# Fitting a helical minibinder to a DNA glycosylase

How does a small helical protein grip a surface where acidic side chains, exposed backbone and hydrophobic groups sit side by side? Each calls for different chemistry, and any polar group taken out of water needs a new partner. That is the problem at this site on the bacterial G:T/U mismatch-specific DNA glycosylase. All structures and binding outcomes here are computed predictions, with no assay behind them.

Target sequence: MQTHPFEPIFDSGSKVLILGSFPSVSSRADGFYYGHKKNRFWDVLSAIYNCQNLITKEEKIKFLIDHNIAVYDAAYKCEIKGSSDSSICEVVPADLSQIFDNANIKMVFANGNKSYEICKKFYDFEPIKLPSTSPLNIKFDLEKLKQKWSIILEYTK

Starting minibinder, 67 residues: QTLRFKIRMARRQYRRLLRYYRRKFRGGRGDEADKEYVEETIRNVRRRLRRLERELRRLRNDDDDDD

Folding the sequences together gives this model.
């Protein structure tokens, strides 16, 4: 069993919530979301918002807050083999109350199918499923991800 | 009715979490730290539901109150 090692990113101005399933090995080691060098999460968001490359943890947090984006994961604890989403089992769902009590979230987005499945099982909101930014999702290059992920702009103006 | 929708969502989440809790931790099964986490989650959802229900009552009273 692995436990989610860090806090959600949000403030009272957050309008969207992006949920992954559980942090990758690299993210758990770094102590920050989407830390694998090949994960396209930061690249796709910077492309959507026409921002410079986000390098430091502080830049990434500021970017999310400035654009009213909250980030967390749907599983607080689970069994997982490496970074494989398909191996996730024995899920303890994350308590999202901290976010929903303190921000007016207009829409929840699931980063990948596993996050979407966990959301449908344990939560009663209907998230919009987005193609996974994981490097393992080889069917989606950055341009295809940008096309699908651009829907976030409709909820963050 | 955004508030009524939020109340329905919180009620359904509360029922789902209770069902999950009873199934997962039945007969003293499961990790005690996990049980405590889920119990706190359930308390937080219930607290949010109570706040939303109070807010709905306030709005209905304000609609009945002609200032």
């Amino acid at each position: 069993m692995q436990t989610h090692p860090f806090e959600p990113i949000f403030d009272s101005g957050s309008k969207v919530l992006i949920l992954g399933s559980f942090p990758s090995v690299s993210s758990r080691a770094d102590g920050f979301y989407y830390g694998h060098k090949k994960n396209r999460f930061w690249d796709v968001l910077s492309a959507i918002y026409n921002c410079q490359n986000l390098i430091t943890k502080e830049e990434k947090i500021k970017f999310l807050i400035d654009h009213n984006i909250a980030v967390y994961d749907a599983a607080y604890k689970c069994e997982i083999k490496g970074s494989s989403d398909s191996s996730i089992c024995e899920v303890v769902p994350a308590d999202l109350s901290q976010i929903f009590d303190n921000a007016n979230i207009k829409m929840v987005f699931a980063n990948g199918n596993k996050s979407y499945e966990i959301c449908k099982k344990f939560y009663d909101f209907e998230p919009i499923k987005l193609p996974s930014t994981s490097p393992l999702n080889i069917k989606f290059d950055l341009e295809k991800l940008k096309q699908k992920w651009s829907i976030i702009l409709e909820y963050t103006k | 009715q955004t508030l009524r929708f939020k109340i329905r969502m919180a009620r359904r989440q509360y029922r789902r979490l209770l069902r999950y809790y009873r199934r997962k931790f039945r007969g003293g099964r499961g990790d005690e730290a996990d049980k405590e986490y889920v119990e706190e989650t359930i308390r937080n959802v219930r607290r949010r539901l109570r706040r939303l229900e109070r807010e709905l009552r306030r709005l209905r009273n304000d609609d009945d109150d002609d200032d």

Each candidate mutates the best binder so far, called the template, and is compared with it.

## R48V

R48V ranks worse and is dropped. Arg48, on binder helix 2, only grazes target Asp101, yet with valine the model finds no reliable pose. Losing a long, positive side chain near an acid may be the cause.

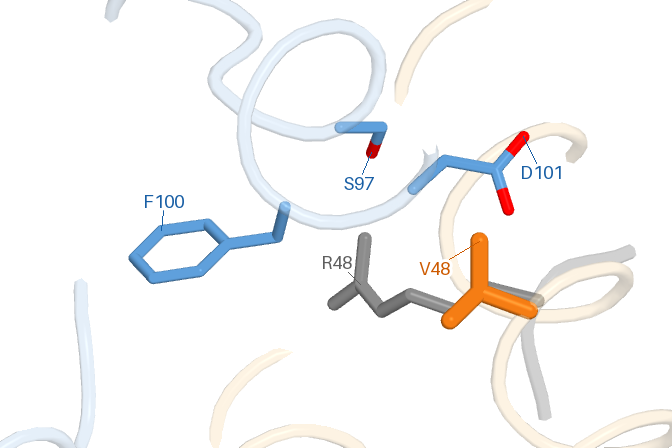
R48V, with the old side chain in gray, the new one in orange, and target Ser97, Phe100 and Asp101 in blue. Each close-up shows one of several predicted models, with close polar atoms joined by dashes; the text follows the consensus of the predictions, so the two can differ.

## R12M

R12M leaves the ranking about level, so the template stays. Arg12, on binder helix 1, has no steady partner, and methionine merely brushes target Asp124. Little is lost or gained.

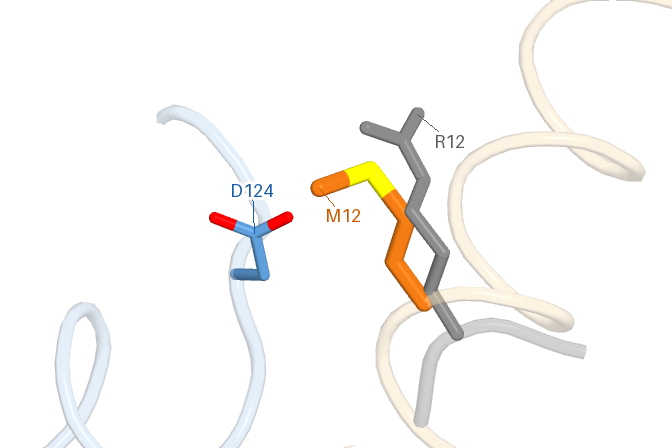
R12M beside target Asp124.

## V38L and V45E

Together, V38L and V45E make no real difference and are not kept. On helix 2, position 38 trades a faint contact with target Val92 for one with Pro93, while position 45 still skims Ser97. Elsewhere, binder Gln13 and Arg16 gain contacts and Tyr20 loses its packing against target Pro93, shifts that may cancel.

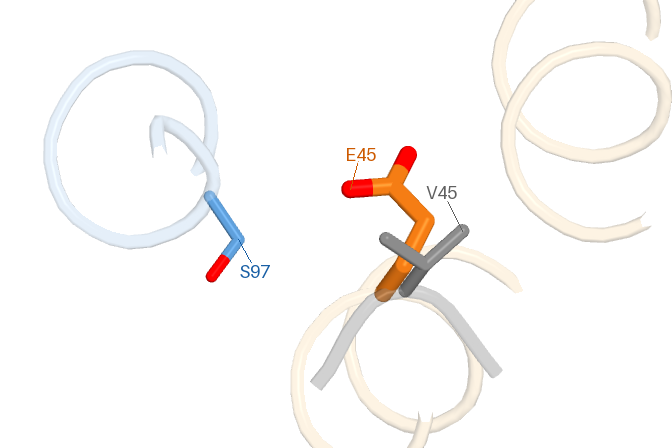
V45E beside target Ser97.

## R12F and Y37I

With R12F and Y37I, the candidate is far less likely to bind, by the model, and is discarded. Binder Arg12 has no steady contact to lose, but Tyr37 on helix 2 rests against target Tyr76 and Val92 and hydrogen-bonds to the Asp95 backbone. Isoleucine has neither ring nor hydroxyl, which could explain why no convincing pose remains, though either mutation may be responsible.

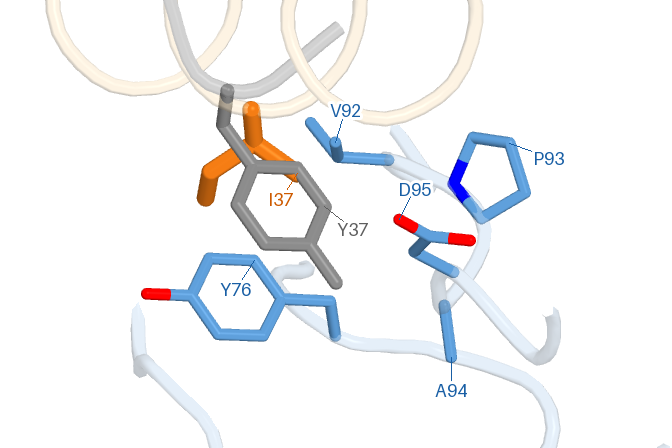
Y37I laid onto the earlier design's pose, near target Tyr76, Val92 and Asp95.

## R16K and V45L

The modelled interface improves with R16K and V45L, and both enter the template. On helix 1, Arg16 hydrogen-bonds to the backbone of target Lys120; lysine keeps that bond and also reaches the Tyr123 backbone. Its compact ammonium group may fit better among these carbonyls. Binder Leu45 only skims target Ser97, as valine does, but its contribution cannot be separated.

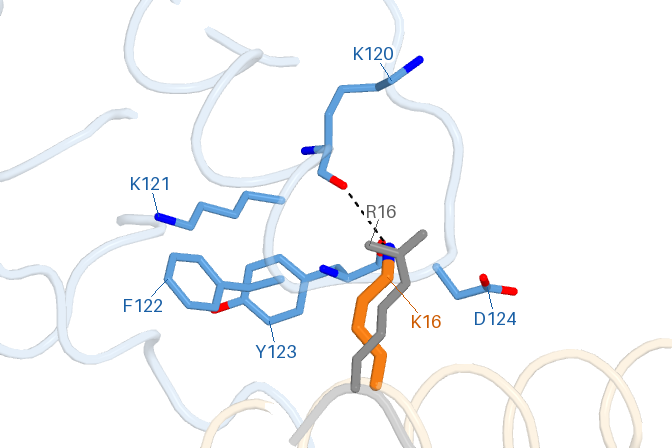
R16K with the target stretch from Lys120 to Asp124.

## M9Y and R51K

The candidate carrying M9Y and R51K ranks worse, leaving the template unchanged. Met9 on helix 1 lies against target Asp124, which tyrosine hardly touches. On helix 2, the shorter Lys51 loses arginine's salt bridge to target Asp101. A bridge from binder Asp31 to target Lys77 also goes, and new packing of binder Arg48 against Asp101 apparently fails to compensate.

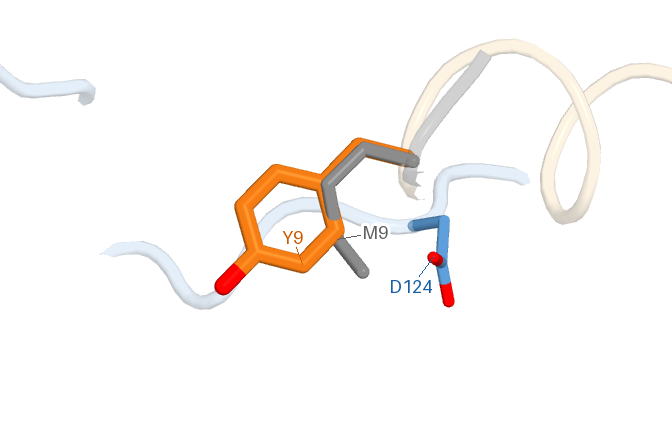
M9Y beside target Asp124.

## E40R and E53R

E40R and E53R rank about even with the template and are set aside. Both reverse charges on helix 2, but Arg40 makes only the same glancing contact with target Asp95 as glutamate, with no salt bridge. Position 53 has no steady partner either way.

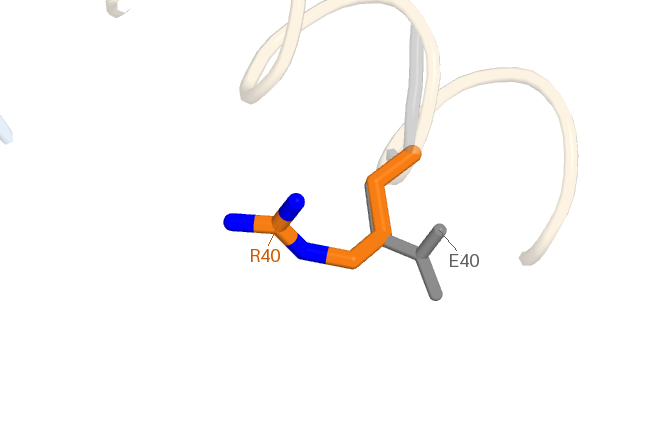
E40R, with no target residue close enough to draw.

## K6Y and Y37M

Under K6Y and Y37M, the modelled interface deteriorates sharply, and neither is kept. The model can no longer place the binder with confidence. Lys6 on helix 1 has no steady contact in the template, so suspicion falls on position 37, where methionine cannot reproduce tyrosine's flat ring or its bond to the target Asp95 backbone. The pairing leaves this unproven.

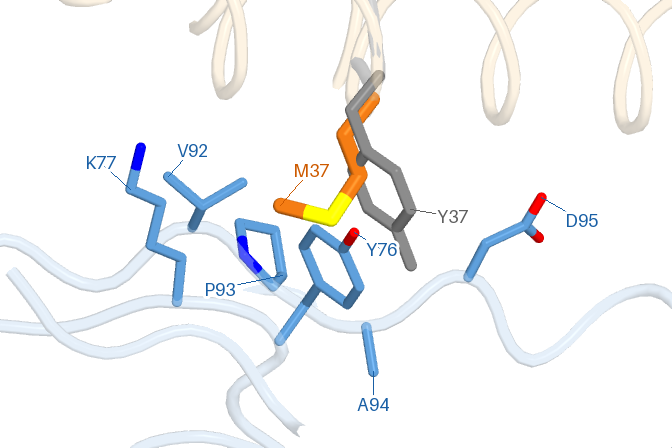
Y37M laid onto the earlier design's pose, near target Tyr76, Val92 and Asp95.

## Y20I and Y37L

Y20I with Y37L ranks far worse and is rejected. Tyr20 on helix 1 ordinarily lies against target Pro93 and Phe122 and hydrogen-bonds to the Val91 backbone, much as binder Tyr37 does with Asp95. With both replaced, no dependable pose emerges, suggesting that hydrophobic bulk alone does not satisfy this partly polar loop.

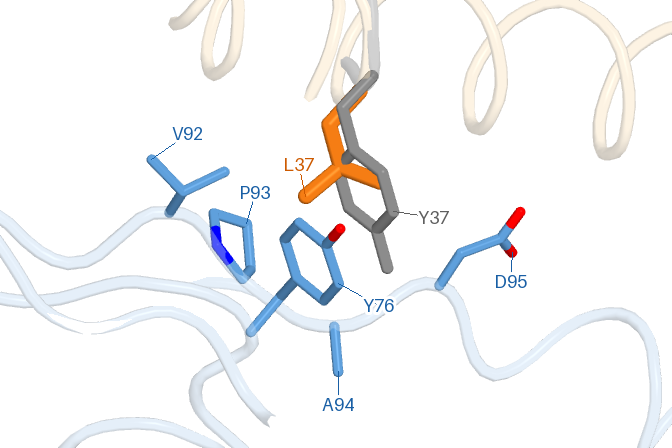
Y37L laid onto the earlier design's pose, near target Tyr76, Val92 and Asp95.

## Q13W

Q13W makes the design more likely to bind, by the model, and joins the template. Gln13 on helix 1 packs against target Tyr123; tryptophan also reaches Leu96, Ser97 and Phe100. Its broad ring probably covers a largely hydrophobic patch that glutamine leaves open. Binder Lys16 and Arg48 gain packing on target Tyr123 and Asp101, respectively, while binder Asn44 loses its packing on Ser97.

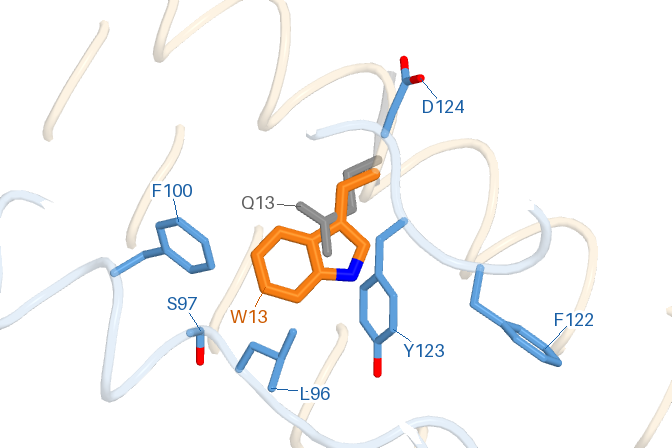
Q13W among target Leu96, Ser97, Phe100 and Tyr123.

## K16M and L17M

The ranking is far worse with K16M and L17M, so the template stands. Both helix 1 methionines find packing, Met16 against target Phe122, Tyr123 and Asp124, and Met17 against the previously grazed Pro93. Gone, however, are lysine's backbone hydrogen bonds and the salt bridge it now makes with target Asp124. Extra packing seems a poor trade for those polar contacts, although Met17 may share the blame.

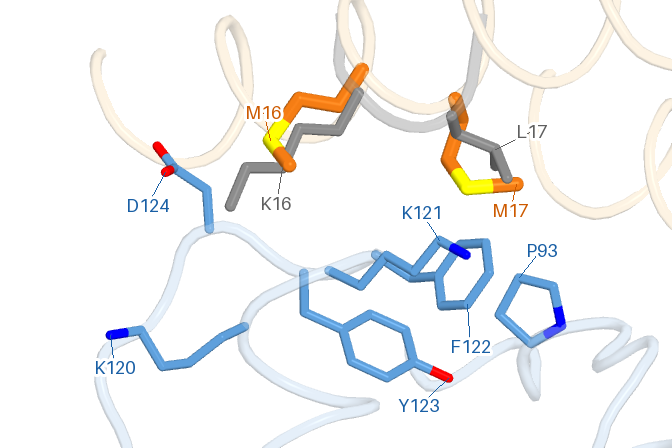
K16M and L17M with target Pro93 and Lys120 through Asp124.

## R12F

R12F alone makes binding far less likely in the model and is dropped. In this template, binder Arg12 packs against target Asp124 and forms a salt bridge with it; phenylalanine leaves no trustworthy pose. Methionine is tolerated in the starting design, which lacks that bridge, so the cost could reflect lost charge, the rigid ring, or both. Y37I therefore cannot take sole blame for its earlier pairing with R12F.

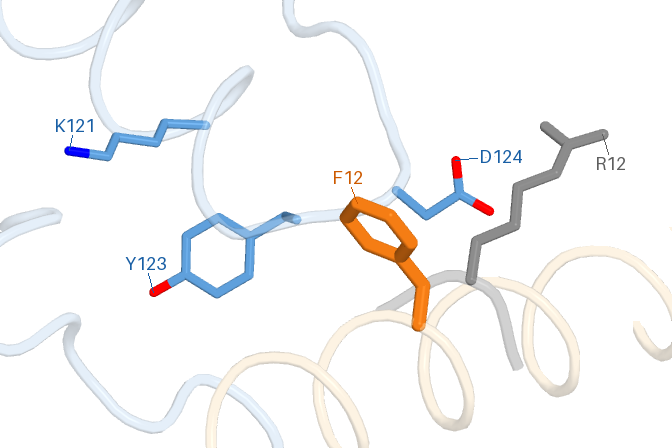
R12F near target Lys121, Tyr123 and Asp124.

## E36R and E53R

Combining E36R and E53R ranks better, and this candidate becomes the template. Neither helix 2 position touches the target steadily before or after, and binder Lys16 loses packing on target Tyr123, so contacts do not explain the gain. Longer-range attraction to the site's acids is possible, but the same charge shift from E40R with E53R brings no benefit.

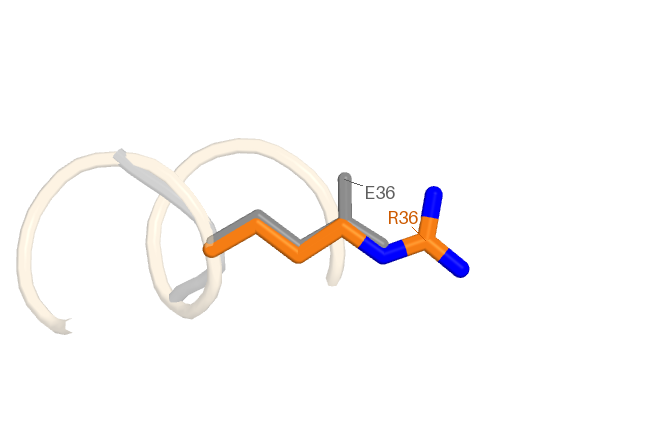
E36R, with no target residue close enough to draw.

## K16P

The modelled interface deteriorates with K16P, which is not retained. Proline still rests against target Phe122 but gives up the bonds to the Lys120 and Tyr123 backbone and the bridge to Asp124. It may also distort helix 1. New packing of binder Trp13 on target Asp95 appears insufficient to make up for this.

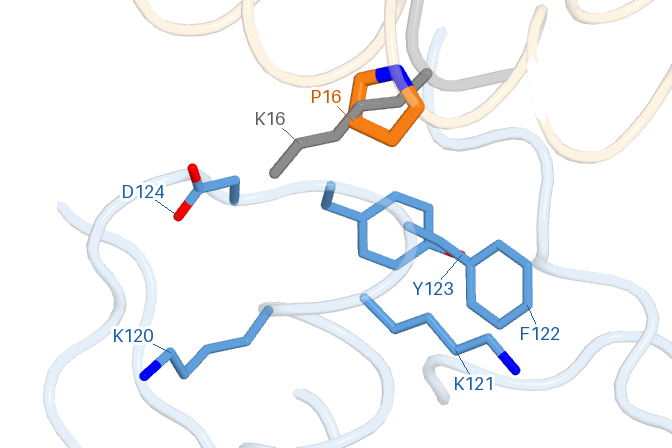
K16P with the target stretch from Lys120 to Asp124.

## A33G and R60L

A33G and R60L leave the design about as likely to bind, by the model, and the template holds. Neither helix 2 position engages the target steadily with either side chain, which fits the outcome.

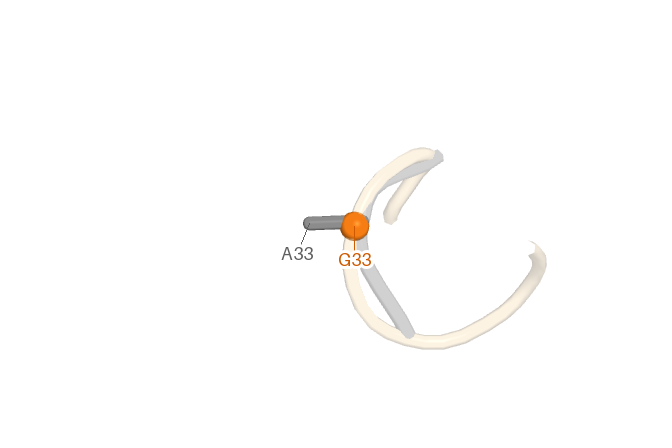
A33G, with no target residue close enough to draw.

## Y20F and A33G

The ranking hardly moves with Y20F and A33G, and neither is adopted. Binder Phe20 loses the hydrogen bond to target Val91 but keeps the packing against Pro93 and Phe122, while binder position 33 still has no partner. The ring at position 20 thus seems to matter more than its hydroxyl.

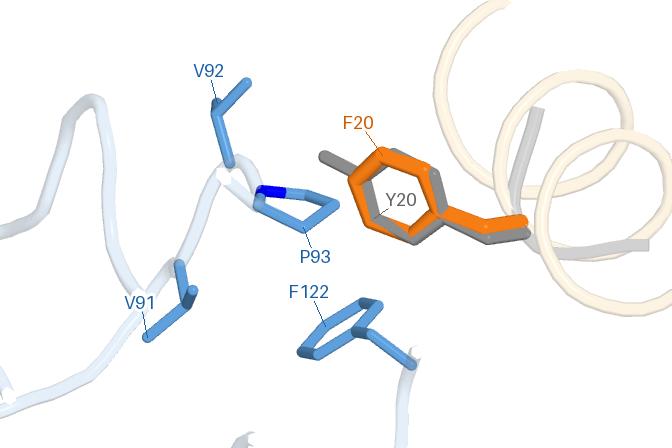
Y20F near target Val91, Val92, Pro93 and Phe122.

## The final design

The best design carries Q13W, R16K, E36R, V45L and E53R. It ranks far better than the start, and its interface is predicted with confidence.

Final sequence: QTLRFKIRMARRWYRKLLRYYRRKFRGGRGDEADKRYVEETIRNLRRRLRRLRRELRRLRNDDDDDD

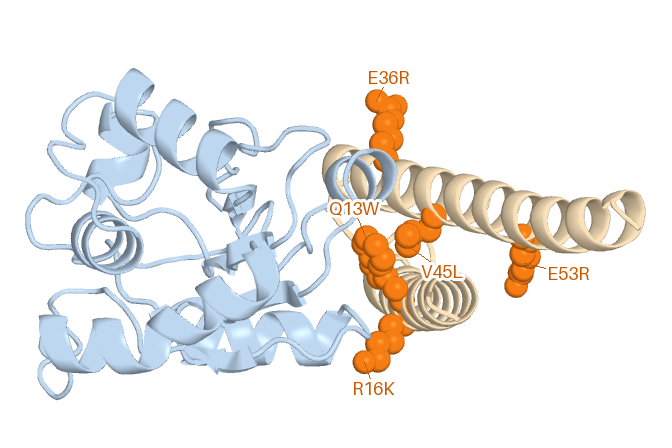
The final complex, with the target in pale blue, the binder in pale orange, and side chains that differ from the start as orange spheres.

## What this target wants

The predictions favor aromatic rings on the target's hydrophobic patches. Tryptophan at binder position 13, against target Leu96, Phe100 and Tyr123, is the one gain traced to a single mutation. Position 20 accepts tyrosine or phenylalanine. Binder Tyr37 looks worth keeping for its packing and backbone bond, although it is never mutated alone.

Around these rings, the model favors positive side chains facing the target's acids: binder Arg12 and Lys16 at target Asp124, and binder Arg48 and Arg51 at target Asp101. Lys16 also satisfies exposed target backbone. Arginines at 36 and 53 are favored as a pair, for reasons the contacts do not reveal.

The predictions argue against phenylalanine at 12, proline at 16 and valine at 48. With the caution that paired mutations require, they also disfavor aliphatic replacements for the interface tyrosines, methionines at 16 and 17, and tyrosine at 9 with lysine at 51.